Shaping a minibinder for an NYN domain protein

The target is an NYN domain-containing protein from the Bacteroidota/Chlorobiota group, possibly a single domain of it: MKEIIIIDGNNLLKKSNIKGSGEDDRLTLYEKVKSRLGLHQKCIFFFDGYGESSKDDIIFSYDKTADELMKNYIEKNYLREVITVISTDRGITEFAEVCSCKIKLSEKFWAEINNPVSNKNINQLYIPPEEYEKPERMSKKDLDEFRKYFS

The starting design is a helical minibinder of 91 residues: GEERERERRLAMRAFRLGLEVAAHHVKRRAPPGMSREELADAFAGEALYLIQRVNRAYGLRPSVREILELVDAHPELREEYLRYREEVVSQ

The two are predicted to dock like this:
Amino acid sequence: MKEIIIIDGNNLLKKSNIKGSGEDDRLTLYEKVKSRLGLHQKCIFFFDGYGESSKDDIIFSYDKTADELMKNYIEKNYLREVITVISTDRGITEFAEVCSCKIKLSEKFWAEINNPVSNKNINQLYIPPEEYEKPERMSKKDLDEFRKYFS
Amino acid sequence: GEERERERRLAMRAFRLGLEVAAHHVKRRAPPGMSREELADAFAGEALYLIQRVNRAYGLRPSVREILELVDAHPELREEYLRYREEVVSQ
């Protein structure tokens, strides 16, 4: 089964040891990640702002944000694809979690990309934010109100 | 203004996405033998939970009352809820 890794490019670049944010820096990030993908993995980079790339898996947001584009990608594809989201931005990671995507924090992902291959599974786990931060639970009153409205 | 319209647009998206994901979850996760009423209740709970979480992901925290006011203002949302509910209970 094919895994699609969608990457908050500016977030990953910021959490990397690559200095700068120009075209060469983005390409360095891109090539490093692409070189470490497994046989059944593909990735798509989303970057904020205006830019152009000959690579069809690097996408610029122009007047929108990378977060907005990534949310749109998840919304359109989460039922058909196994999606892994790379970011530390809670807006996108919470959205991904709602859609049952896998989530990996950018700094953990970067560390795995740079770690020599050994017995480790590069796709091993990120603990979802909800395991560290308990989400609010609905009150019974709120649920009863909602149910009654649609009864 | 611009901010109120953005919030309304996001609230509408959150409602619709929450319904779709809730229907998907209940259809895949419900134990065999659940009655139609039990499935409808499960869908309602999952839908409200996910609608609230998608709103939170957009930076919004509407009360249940505010969510229902949105539905009052946009009758098509009620029809979408009922359609997804029927998909769940008729499996």

The site has two main parts. One runs from the target's K71 to S100, where helical residues including Y78, F95 and V98 meet binder helices 1 and 2. The other centres on the target's C-terminal helix, whose F146, Y149 and F150 face binder helices 2 to 4.

Every structure and outcome here is computed, not measured. Each step makes substitutions in the incumbent, the best binder so far, and is compared with it.

Step 1, L68R, is a predicted loss. The leucine on helix 3 lies against the target's E145, F146, Y149 and F150, whereas the arginine variant cannot be placed with confidence. This largely aromatic patch is probably a costly place to bury a charge.

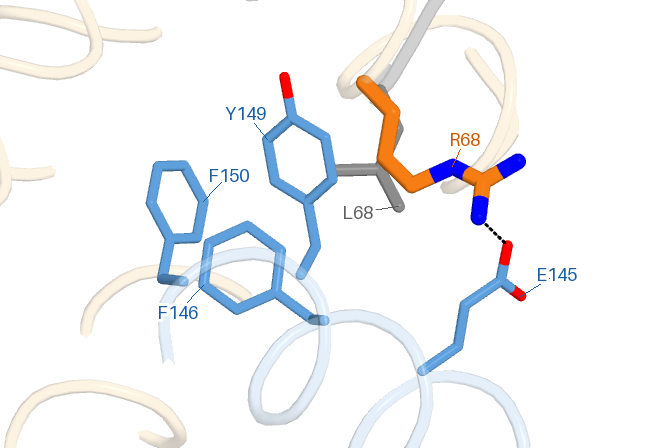
L68R near the target's E145, F146, Y149 and F150, with the old side chain gray, the new one orange and target residues blue. Dashes in these pictures mark polar contacts in a single prediction; a bond that most other predictions lack is treated as absent in the text.

Step 2, V21A, ranks better and becomes the incumbent. Valine on helix 1 rests against the target's Y78; with alanine, the backbone hydrogen-bonds to that tyrosine. The binder's L17 and E20 also reach it, E20 with a hydrogen bond. The smaller side chain seems to let the ring settle against the helix.

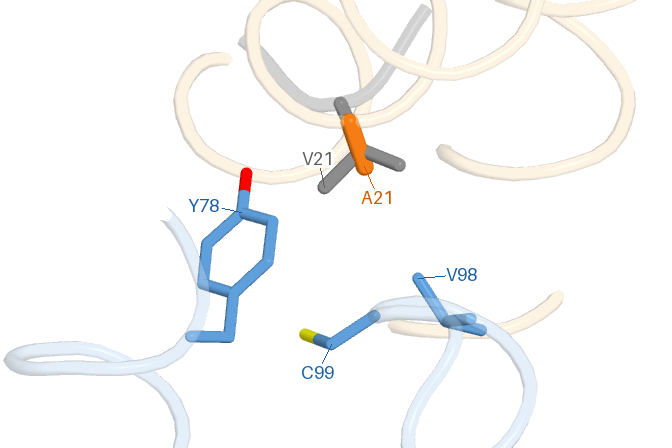
V21A beside the target's Y78, V98 and C99.

Step 3, R78K, leaves the ranking about level. Arginine on helix 4 touches the target's F150, and lysine adds Y149, while the binder's Y49 picks up the target's R137. Either long, positive side chain appears to serve, and arginine stays.

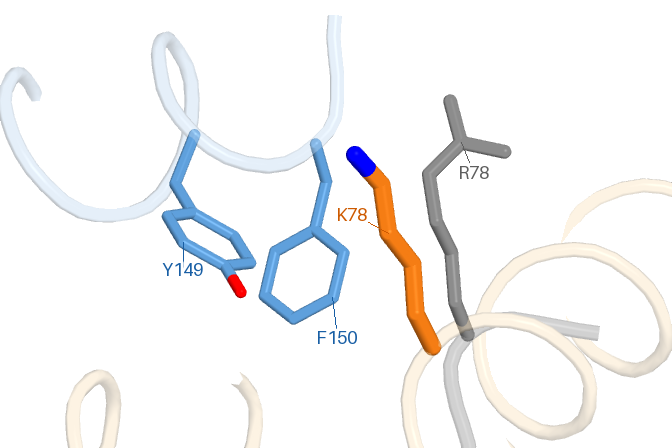
R78K with the target's Y149 and F150.

Step 4, G45A, makes no appreciable predicted difference. Glycine on helix 2 only grazes the target's M138 and L143. Alanine's methyl group makes firmer contact with L143, but the incumbent stands.

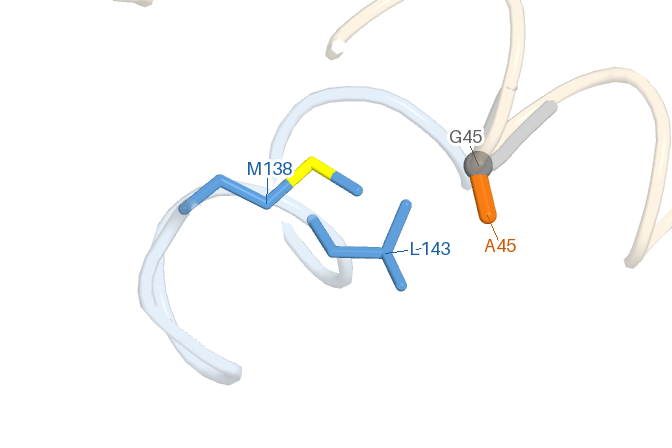
G45A next to the target's M138 and L143.

With step 5, L17F, the modelled interface deteriorates. Phenylalanine on helix 1 keeps leucine's target partners, E75, Y78, F95 and C99, but the binder's E20 and A21 lose their hydrogen bonds to the target's Y78. The bulkier ring probably crowds the arrangement gained in step 2.

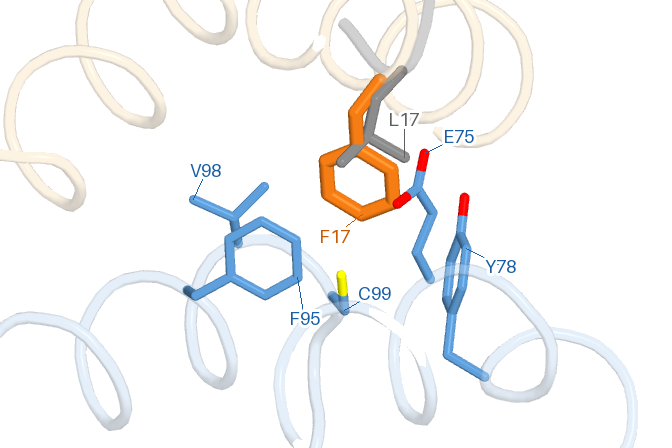
L17F among the target's E75, Y78, F95, V98 and C99.

Step 6 combines R53L, A57V and D72E, and ranks about the same. Leucine at 53 exchanges a salt bridge to the target's E97 for packing against E94 and E97. Valine at 57 adds the target's E94 but drops a backbone hydrogen bond to K71, and glutamate at 72 keeps the hydrogen bond to the target's Y149. Elsewhere, the binder's E46 gains a salt bridge and its R13 loses a hydrogen bond. Gains and losses may cancel, and nothing is kept.

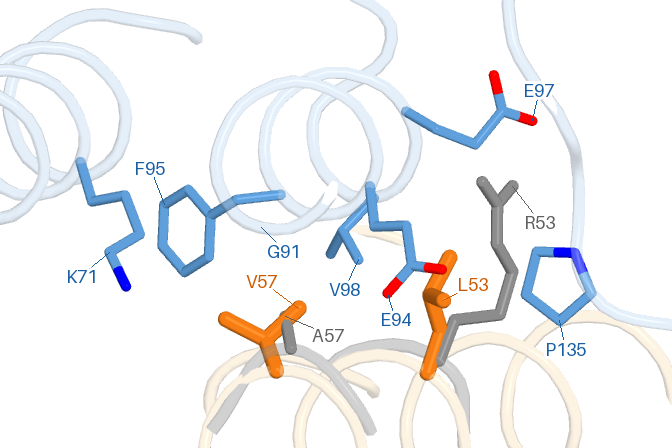
R53L and A57V facing the target's K71, E94, F95, E97, V98 and P135.

Step 7, V71T, brings neither a predicted gain nor a loss. Threonine on helix 3 has much the same shape as valine and likewise sits against the target's Y149 and F150. Its hydroxyl seems tolerated, but valine remains.

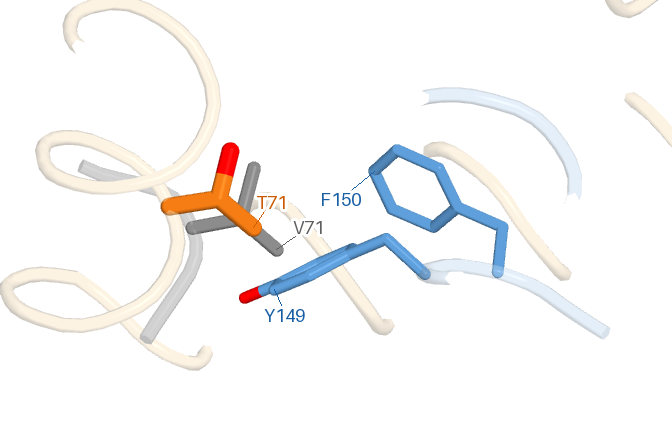
V71T against the target's Y149 and F150.

Step 8, L82F, ranks alongside the incumbent and is set aside. Leucine on helix 4 hardly reaches the target's F150, while phenylalanine packs against it. Meanwhile the binder's A57 loses hold of the target's K71 and F95, perhaps offsetting the benefit.

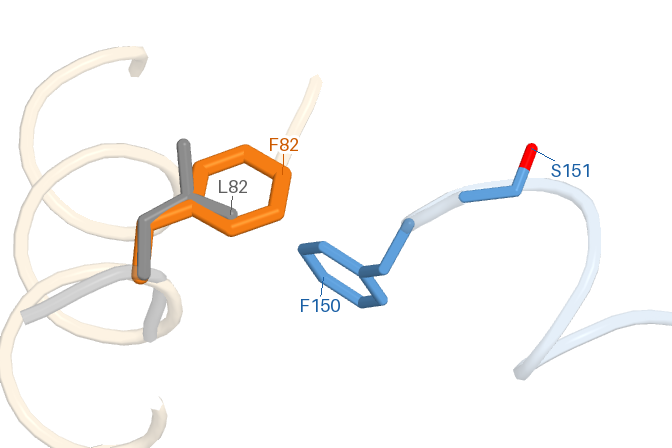
L82F near the target's F150 and S151.

Step 9, E86D, leaves the prediction essentially unchanged. Neither acidic side chain on helix 4 has a lasting contact with the target, and glutamate is retained.

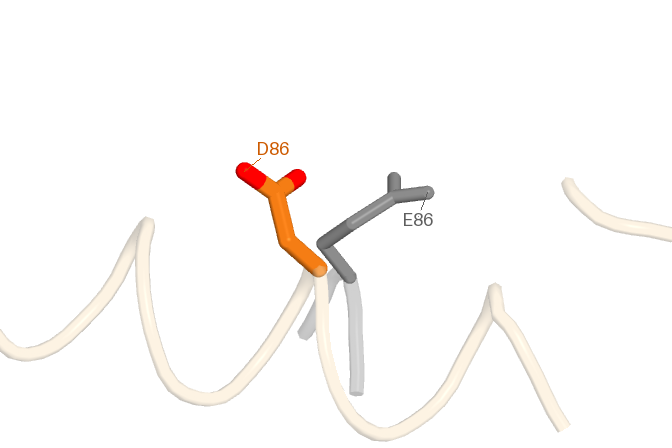
E86D, with no target residue near enough to draw.

After step 10, R53F, the binder is less likely to bind, by the model. Phenylalanine on helix 2 keeps the target's V98 and P135 and adds E94, but forfeits the E97 salt bridge. The binder's Y49 and A57 lose contacts too. Step 6 gave up the same bridge without a net loss, albeit with other substitutions, so the rigid ring may be part of the problem.

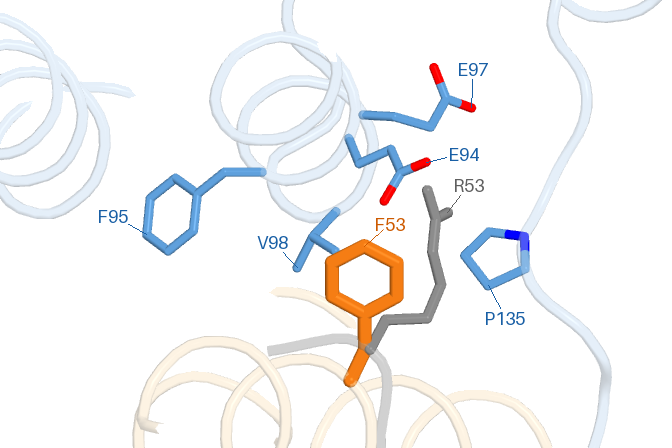
R53F among the target's E94, F95, E97, V98 and P135.

Step 11 joins E20M, L68R and R85L, for a large predicted loss. No reliable binding arrangement emerges. Beyond repeating step 1, it removes the side chains that hydrogen-bond to the target's Y78 (from 20) and F150 backbone (from 85). These may deepen the damage, though their shares cannot be separated.

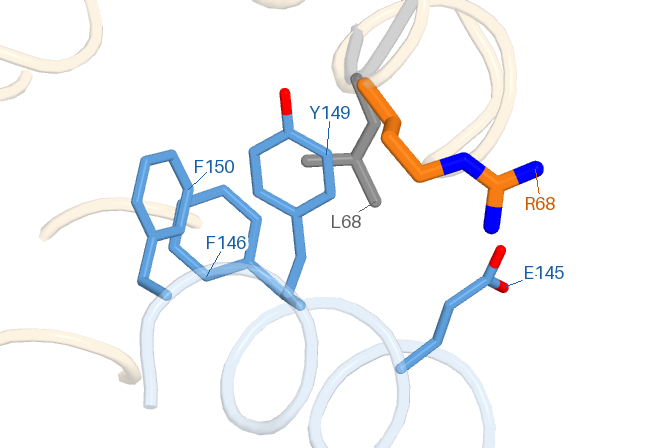
L68R, with the variant overlaid on the earlier design's pose, by the target's E145, F146, Y149 and F150.

Step 12, A47I, ranks far worse. Alanine on helix 2 just brushes the target's F146, and with isoleucine the complex becomes too uncertain to read. The contacts offer no explanation, though a branched side chain might crowd the interface or the binder's own core.

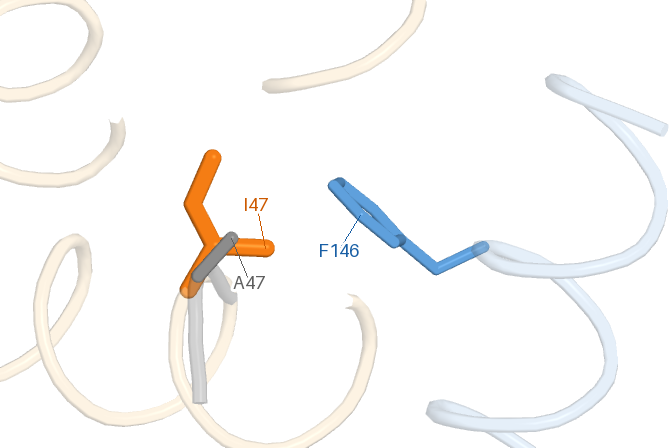
A47I near the target's F146.

With H25K, L48M and L82F in step 13, the modelled interface improves. On helix 1, lysine trades histidine's hydrogen bonds to the target's V98 backbone and S100 for a salt bridge and a hydrogen bond with E97. On helix 2, methionine keeps the target's M138 and F146 but releases L143, while phenylalanine at 82 again meets F150. The new charge pair is a plausible contributor, but only L82F has been tested alone, with no net effect. All three pass into the new incumbent.

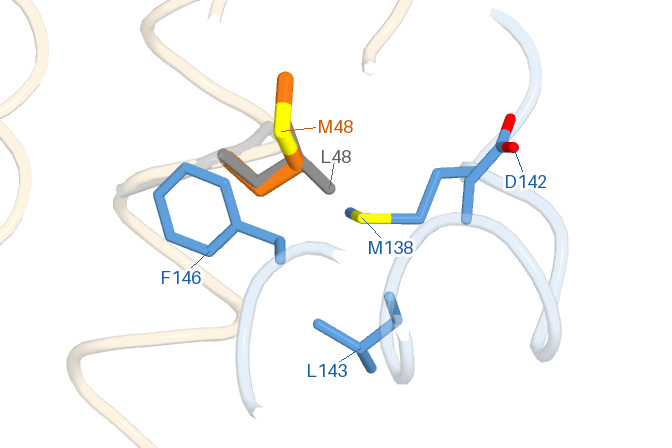
L48M amid the target's M138, D142, L143 and F146.

Step 14, R13G, makes the binder far less likely to bind, by the model. Arginine on helix 1 hydrogen-bonds to the target's N72 and forms a salt bridge with E75; glycine holds neither. The binder's A57 also loses its bond to the target's K71. A polar anchor appears to be gone, and glycine may loosen the helix too.

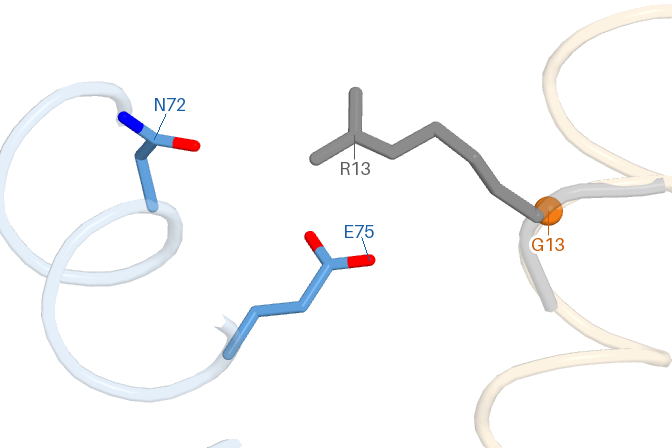
R13G opposite the target's N72 and E75.

Step 15, with E20H, R28Q and Y81K, ranks worse. Histidine at 20 keeps the target's L79 but loses Y78, and glutamine at 28 gives up a hydrogen bond to the target's S100. Lysine at 81 scarcely reaches the target's F150, where tyrosine covered both F146 and F150. The binder shifts, with new contacts from its L10 and R13, while its A21 and H24 lose interactions with the target's Y78. Weaker holds on both parts of the site probably contribute.

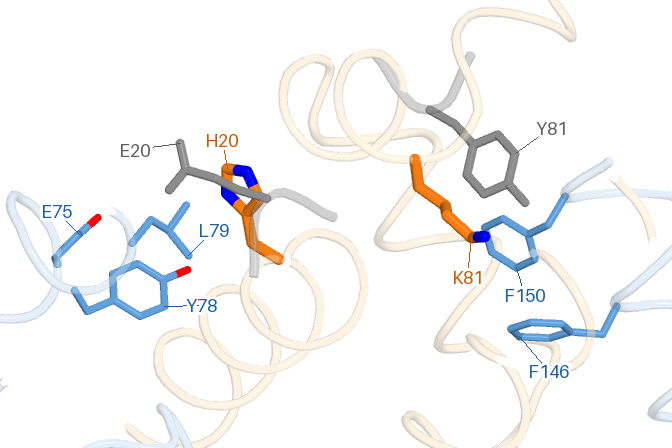
E20H and Y81K with the target's E75, Y78, L79, F146 and F150.

Step 16 returns to G45A, and is a predicted gain that is kept. Alanine again packs against the target's L143 where glycine made only glancing contact, although the binder's V54 and A57 lose contacts. Why does it differ from step 4? Perhaps L143 has been left uncovered since L48M, so the methyl group now fills a gap.

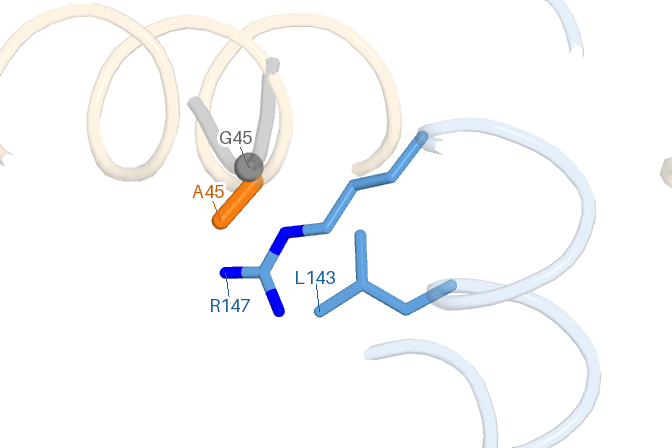
G45A beside the target's L143 and R147.

The best design carries V21A, H25K, G45A, L48M and L82F. It ranks far better than the start, with a confidently predicted interface: GEERERERRLAMRAFRLGLEAAAHKVKRRAPPGMSREELADAFAAEAMYLIQRVNRAYGLRPSVREILELVDAHPELREEYFRYREEVVSQ

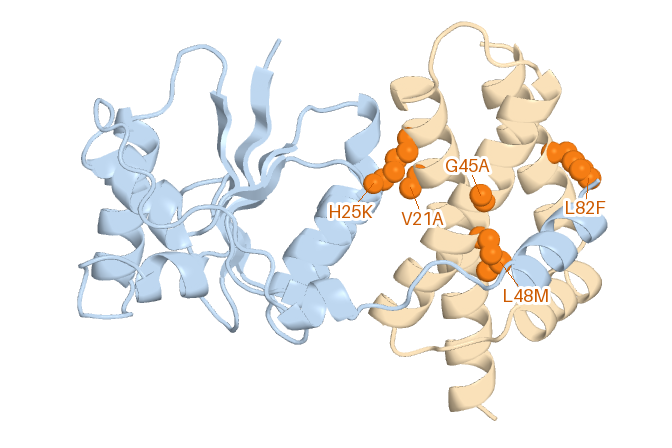
The final complex, target in pale blue and binder in pale orange, with side chains that differ from the start as orange spheres.

What does this target want? On helix 1, the predictions favor arginine at 13 for the target's N72 and E75, and a close fit around its Y78: leucine rather than phenylalanine at 17, a small alanine at 21 and probably a hydrogen-bonding glutamate at 20. The target's E97 pairs with positive side chains at 25 and 53, though neither salt bridge is shown to be essential.

For the target's C-terminal helix, they favor nonpolar cover: leucine at binder position 68, probably tyrosine at 81, and alanine at 45 in the design carrying methionine at 48. Conservative swaps at 71, 78 and 86 change little. The predictions argue against arginine at 68, glycine at 13, isoleucine at 47 and phenylalanine at 53.